Binder variants against a PIN domain-containing protein

The target is a PIN domain-containing protein from Streptosporangiaceae.

Target sequence: MAEVVKRRQRVRPRELGALILDNEGLSRAATDRAMYVRLHAAHLDGRRVLTSAAILAEALRGTPRDAGIHRVLGGVVVEPVSKALGERAGKLIGAAGLATDQAVDAMVAATALAQEGPVVIVTSDVPHLTALTAGHERVQTVHVDKIGR

Starting binder sequence: MKLIIEVRKIPGKFSFFGDKEPVFENPLVVKITDDDGNIYYLLIGKVDGKYKAFAISINAETGKPLMDMREIDEKDVESIENYLKLVKKINQ

Folding the sequences together gives this model.
Amino acid sequence: MAEVVKRRQRVRPRELGALILDNEGLSRAATDRAMYVRLHAAHLDGRRVLTSAAILAEALRGTPRDAGIHRVLGGVVVEPVSKALGERAGKLIGAAGLATDQAVDAMVAATALAQEGPVVIVTSDVPHLTALTAGHERVQTVHVDKIGR
Amino acid sequence: MKLIIEVRKIPGKFSFFGDKEPVFENPLVVKITDDDGNIYYLLIGKVDGKYKAFAISINAETGKPLMDMREIDEKDVESIENYLKLVKKINQ
């Protein structure tokens, strides 16, 4: 007989936090079934899946390849880049000692920091996003190959 | 062997990630994680007035998913709910 350890048995959370995708996260979800299923699992867990509107400029080209990205985007909240978010992104770059070529990563980081509760950023560029979110314990960065649980 | 069981009721409408259809009404989500790290999800709810179930399993060693969807009736839903209540009574 299996021993059952119950957690959250009487808890019905409406949201369990956020998962934020950069371009590699979106691209992997469009081309890799295992990644797509893991995003669906996160959705079943009650996590919101987000990206920055800035990422769309990296991800979309107006070609047939975009179809997979658009299907993934059907489950993704695309956050606009407001003036305040852009200003915060710039401050994150300065604080991390990074250069302007990190503008898109910084907008992803600022989007993560604007969310309440625990946030996981899914990326292939763990060092830069970790630096951009340094000091914010509720924000974790995970490599696209290691997303799960 | 220890199983971690998490149960969540979702009020209102729920769709698969990235899809508009099918739409589940007030579904139940059961997540089970075993000692080896395998993860199992069961989503049960009404789609167009009929109960349907959706299952994912994710193998911890291979990462390979198995996905299946089938229509179930209200007796099957009651049986699953009763099983979950029984598991609660066994789990200390």

All structures and binding outcomes here come from computed models of the complex, not from measurements.

Q: What do the binder swaps p.Phe14Val, in a loop, and p.Ile58Lys, in strand 4, do together?

A: The variant scores far below the starting design, which is kept. Originally, binder Phe14 rests against target His43 and Leu44, and binder Ile58 against target Val37. Shrinking one hydrophobic group and charging the other may undermine these contacts, but the variant cannot be placed reliably.

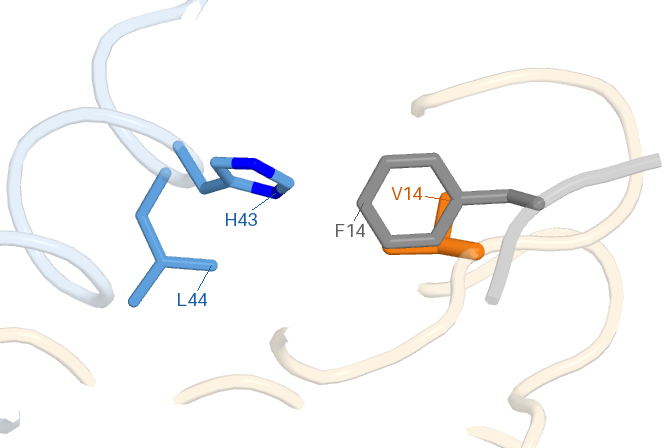
The p.Phe14Val swap, with the old side chain gray, the new one orange, and target His43 and Leu44 blue. Here and below, any dashes link polar atoms that lie close in one sampled model; a bond that most other predictions lack is treated as absent in the text.

Q: How does the binder fare with p.Met1Ile in strand 1 and p.Val87Ala in its helix?

A: It scores about level with the start, and neither swap is retained. Binder Ile1 touches target Ala2, whereas the methionine made a backbone hydrogen bond to target Glu3. Binder Ala87 loses the valine's contacts with target Val4 and Lys6, while binder Lys2 gains a possibly compensating salt bridge to target Glu3.

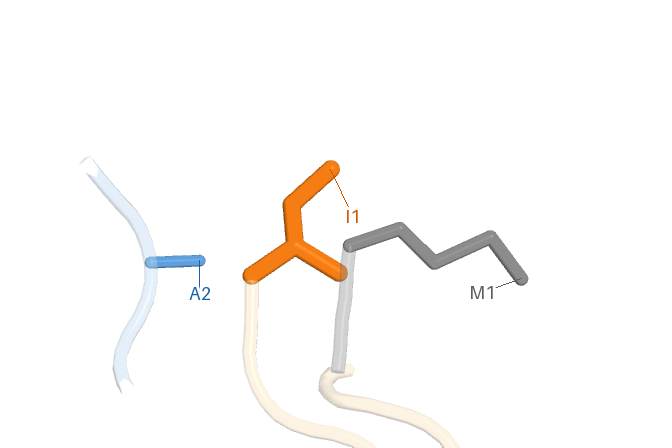
The p.Met1Ile swap beside target Ala2.

Q: What follows from p.Tyr41Asn in strand 3 with p.Lys88Leu in the helix?

A: Predicted binding is far worse, so the start stays. Binder Tyr41 had covered target Ala41, Leu44 and Asp45, hydrogen-bonding to the last, while binder Lys88 lay against target Lys6. Asparagine is probably too short to replace the ring, although the modelled arrangement is uncertain and either swap could be responsible.

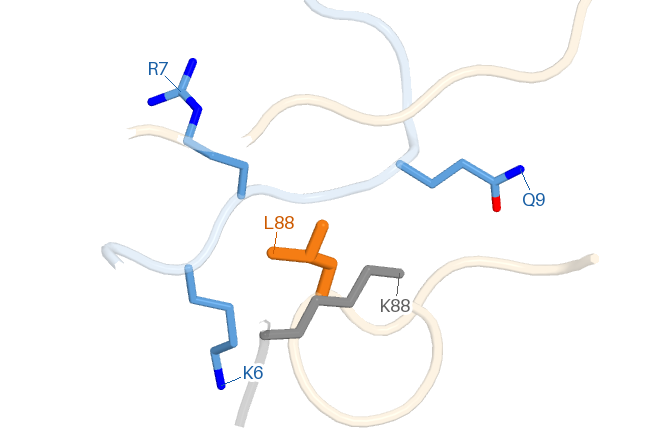
The p.Lys88Leu swap with target Lys6, Arg7 and Gln9.

Q: What happens with p.Phe17Tyr in the loop and p.Leu43Lys in strand 3?

A: This variant scores below the start and is dropped. Binder Phe17 had nestled among target Tyr36, Leu39, His40, His43, Val49, Val72, Gly75 and Val76. The binder now shifts, and its tyrosine meets only target Tyr36, Arg71 and Val72. Binder Lys43 still touches target Leu44 and adds a hydrogen bond to target His40. The largely nonpolar pocket may disfavor a hydroxyl, or the lysine may drive the shift.

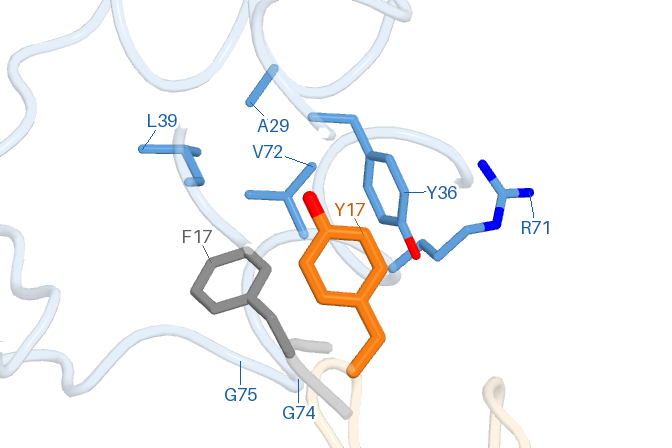
The p.Phe17Tyr swap among target residues including Tyr36, Leu39, Arg71 and Val72.

Q: How does p.Lys31Ile in strand 2, paired with p.Ile58Leu, compare?

A: It falls far below the start in score and is set aside. Isoleucine cannot form the salt bridge that binder Lys31 made with target Asp45, and leucine reshapes the side chain that met target Val37. Losing the charge seems the larger change, but there is no trustworthy model of the new contacts.

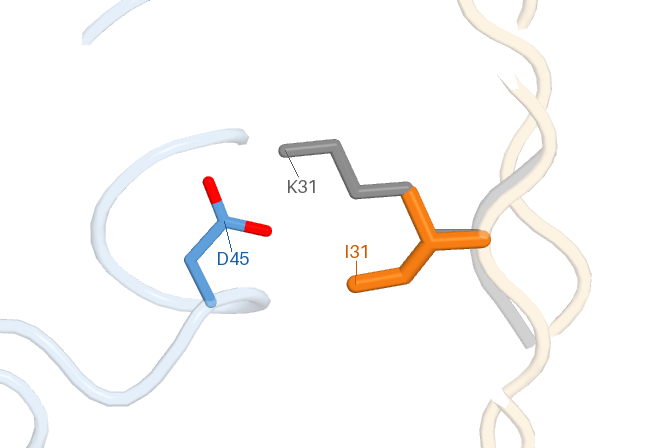
The p.Lys31Ile swap near target Asp45, overlaid on the earlier design's pose.

Q: What does p.Asn91Trp do in the binder's helix?

A: Predicted binding is essentially unchanged, and the swap is not adopted. The asparagine hydrogen-bonded to the backbone of target Val4 and lay along target Val4 to Lys6. Tryptophan finds no lasting partner, and binder Val87 and Lys88 also lose contacts, suggesting that this helix contributes little.

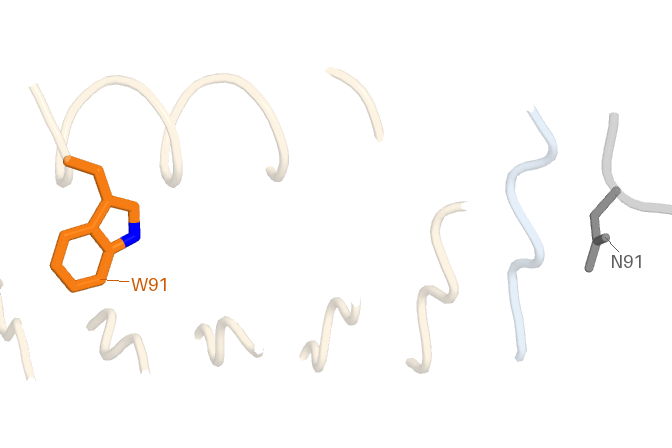
The p.Asn91Trp swap, with the old binder overlaid on the new pose and no target residue near enough to draw.

Q: What about p.Lys31Tyr together with p.Gln92Asp at the binder's C-terminus?

A: The pair is predicted to bind far worse, leaving the start in place. Binder Gln92 had no consistent contact to lose, whereas tyrosine at position 31 removes the charge facing target Asp45. That is the likelier cause, though the variant's position on the target is unresolved.

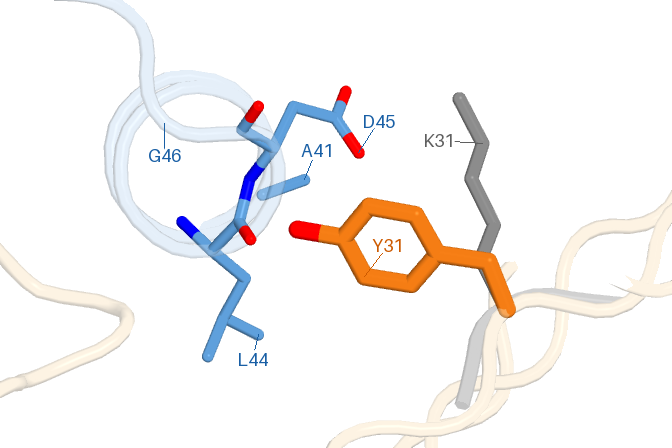
The p.Lys31Tyr swap overlaid on the earlier pose, with target Ala41, Leu44, Asp45 and Gly46.

Q: What is the effect of p.Lys31Ala alone?

A: The variant scores far below the start, which remains the best design so far. Alanine has neither the reach nor the charge to pair with target Asp45, and no dependable binding arrangement emerges. This single swap isolates binder Lys31 as important, probably through its salt bridge.

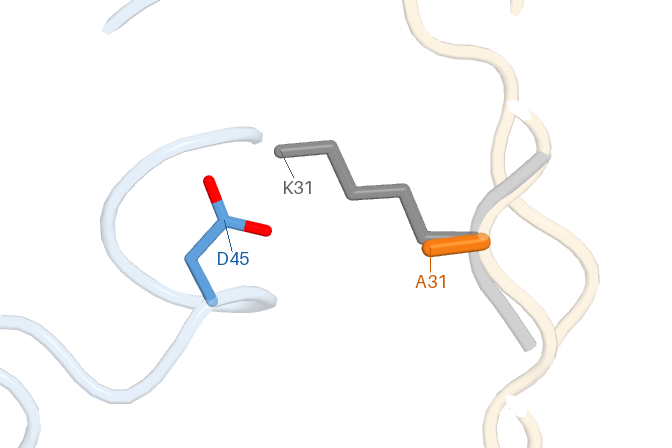
The p.Lys31Ala swap opposite target Asp45, overlaid on the earlier pose.

Q: How does the binder respond to p.Pro65Ala in strand 5?

A: It is predicted to bind better and becomes the best design so far. Proline touched target Val37, and alanine touches target Ala34 as well. Binder Phe54, Ile58 and Met67 gain contacts with target Leu44, Arg38 and Tyr36, respectively, while binder Ile4 and Lys88 lose theirs. Removing proline's rigid ring may let the sheet settle against the target helix.

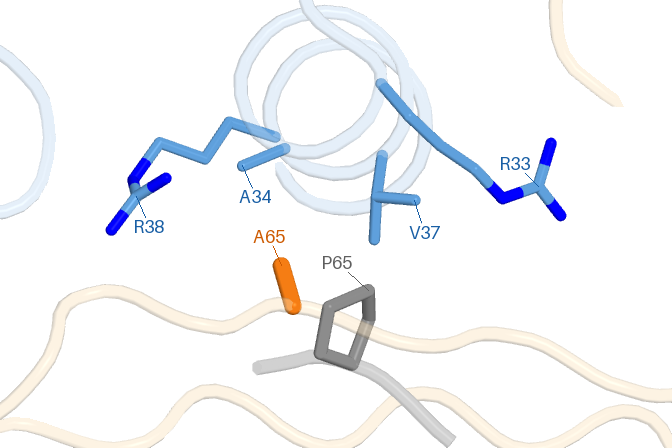
The p.Pro65Ala swap with target Arg33, Ala34, Val37 and Arg38.

Q: With binder Ala65 in place, what does p.Ile58Thr do?

A: It scores above the best design so far and is carried forward. Threonine lies against target Arg38, as isoleucine did, while binder Ala65 now reaches that arginine and binder Val87 meets target Lys6. A smaller, polar side chain may suit the charged neighbor while keeping the beta branching that strands favor.

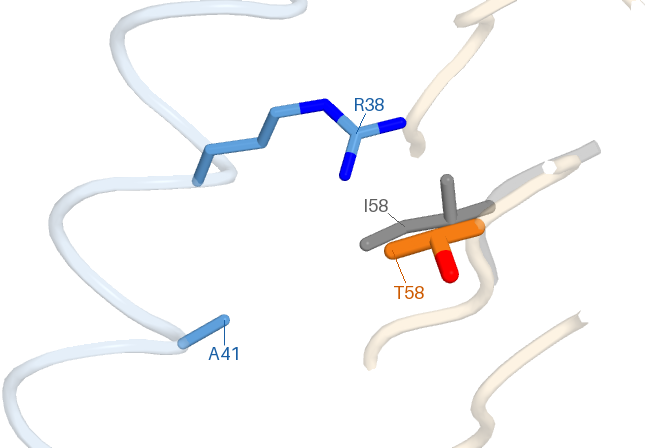
The p.Ile58Thr swap beside target Arg38 and Ala41.

Q: What comes of the loop swaps p.Phe16Gln and p.Gly18Leu?

A: Binding is expected to be far worse than for the best design so far, so both are discarded. Binder Phe16 had grazed target His43, and binder Gly18 target Gly74 and Gly75. Now the glutamine meets target His40, and the leucine target Tyr36, Arg71 and Val72, but the contacts just gained by binder Ala65 and Val87 disappear. The loop may need glycine's flexibility, though neither swap is tested alone.

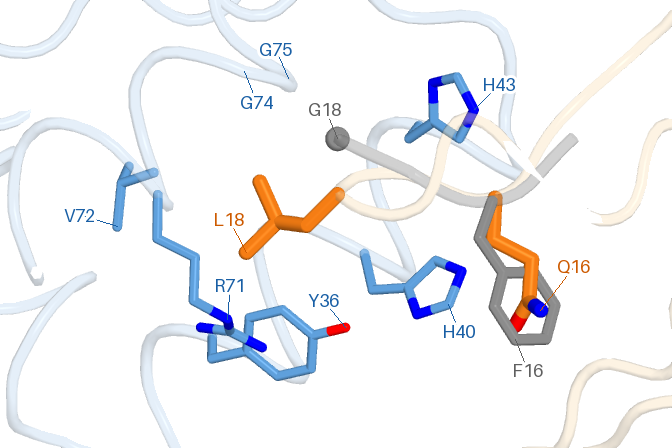
The p.Gly18Leu and p.Phe16Gln swaps with target residues including Tyr36, His40, Arg71 and Val72.

Q: How do p.Phe17Met and p.Leu43Glu fare together?

A: They score far below the best design so far and are not kept. Like the earlier tyrosine, binder Met17 touches target Tyr36, Arg71 and Val72, giving up pocket residues such as target Leu39 and Val49. Binder Glu43 stays against target Leu44 and hydrogen-bonds to target His40. Poorer pocket filling, charge beside a hydrophobic patch, or both could explain the drop.

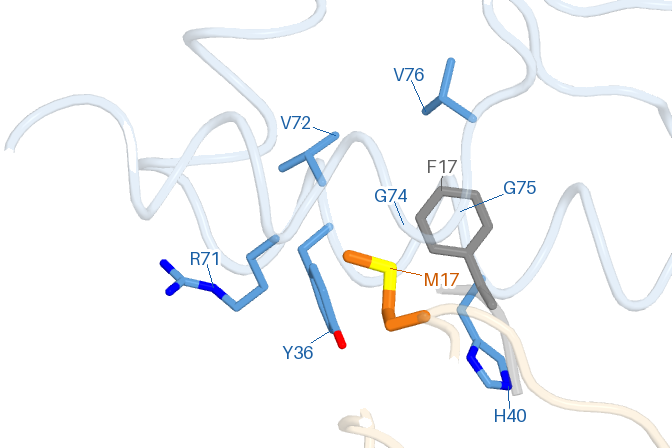
The p.Phe17Met swap among target residues including Tyr36, His40, Arg71 and Val72.

Q: What does p.Glu6Trp do in strand 1?

A: The variant is predicted to bind far worse, and the best design so far stands. Binder Glu6 lies against target Arg7 in that design and formed a salt bridge with target Arg8 at the start. A bulky, neutral ring may fit this basic stretch poorly, but the modelled complex is too uncertain to tell.

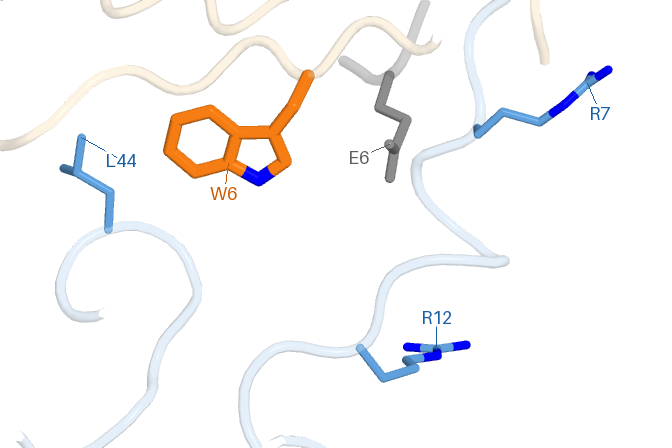
The p.Glu6Trp swap with target Arg7, Arg12 and Leu44.

Q: Where does p.Ala65Val rank?

A: It scores below the best design so far, so alanine stays. Valine keeps target Ala34 and Val37 but loses target Arg38. Binder Phe17 gains contacts, yet binder Phe54 parts from target His40 and Leu44, and binder Ile56 from target Val37. Like proline, valine may be too bulky for the sheet to sit close.

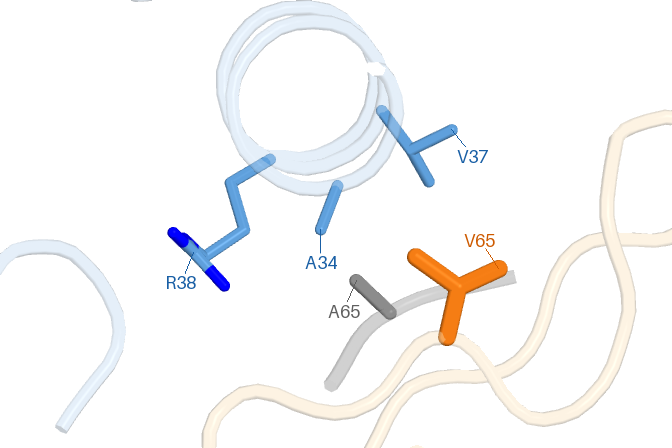
The p.Ala65Val swap beside target Ala34, Val37 and Arg38.

Q: What results from p.Ile5Lys in strand 1 and p.Thr62Tyr in a loop?

A: The variant scores far below the best design so far and is dropped. Binder Ile5 had contacted target Val4 and paired its backbone with target Val5, whereas lysine only brushes target Lys6. Binder Tyr62 loses the threonine's faint contact with target Arg149. The binder shifts and its Met1 and Leu3 lose backbone hydrogen bonds, suggesting disrupted strand pairing.

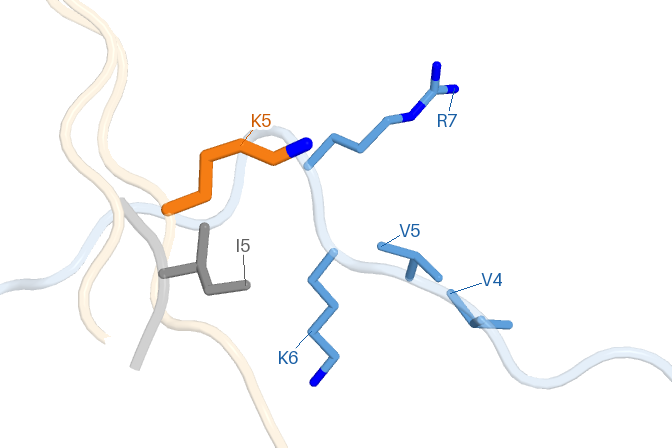
The p.Ile5Lys swap alongside target Val4, Val5, Lys6 and Arg7.

Q: How do the loop swaps p.Ser15Val and p.Phe16Leu compare?

A: Together they score above the best design so far, and both are kept. Binder Val15 preserves serine's backbone hydrogen bond to target His43. Binder Leu16 skims target His40, His43 and Leu44, where phenylalanine skimmed only the second. These small differences do not explain the gain, and neither swap can be credited alone.

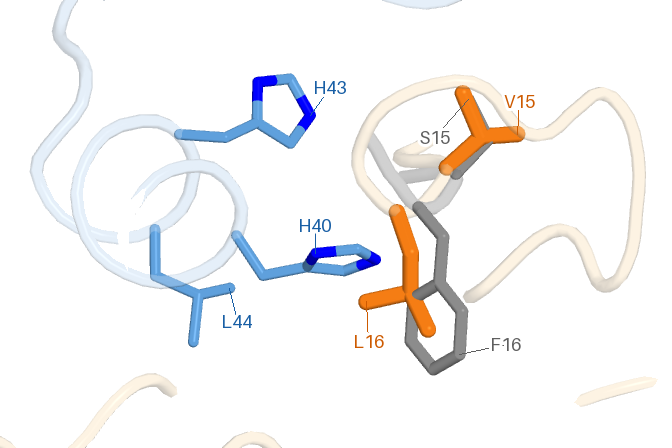
The p.Phe16Leu and p.Ser15Val swaps with target His40, His43 and Leu44.

The best design overall carries p.Ser15Val, p.Phe16Leu, p.Ile58Thr and p.Pro65Ala. It is predicted to bind far better than the start, with a confidently modelled interface.

Final binder sequence: MKLIIEVRKIPGKFVLFGDKEPVFENPLVVKITDDDGNIYYLLIGKVDGKYKAFAISTNAETGKALMDMREIDEKDVESIENYLKLVKKINQ

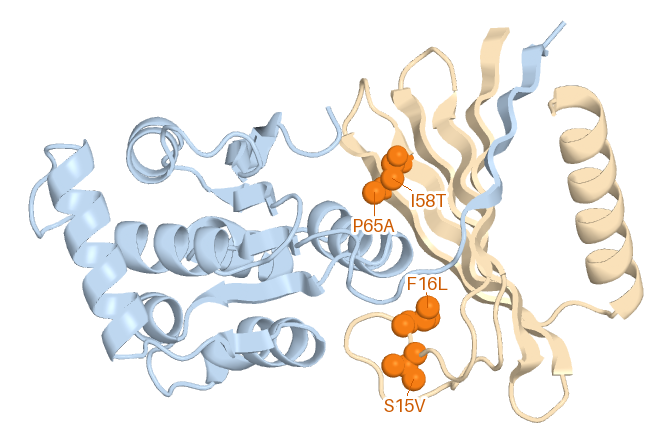
The whole final complex, with the target pale blue, the binder pale orange, and side chains that differ from the start as orange spheres.

The predictions favor a binder that pairs its first strand with the target's N-terminal strand and lays its sheet across the target helix spanning Ala34 to Asp45. On the binder, single swaps support positive Lys31 facing target Asp45, acidic Glu6 near the target's arginines, small Ala65 against target Val37, and compact, polar Thr58 beside target Arg38.

Less directly, paired swaps favor binder Phe17 in the pocket, flexible Gly18, aliphatic Val15 and Leu16, hydrophobic Ile5, and the nonpolar surfaces of binder Phe14, Tyr41 and Leu43 around target Leu44. The predictions argue against removing the charges at binder positions 6 and 31 or adding bulk at 65 and, more tentatively, against placing charge at 5, 43 or 58.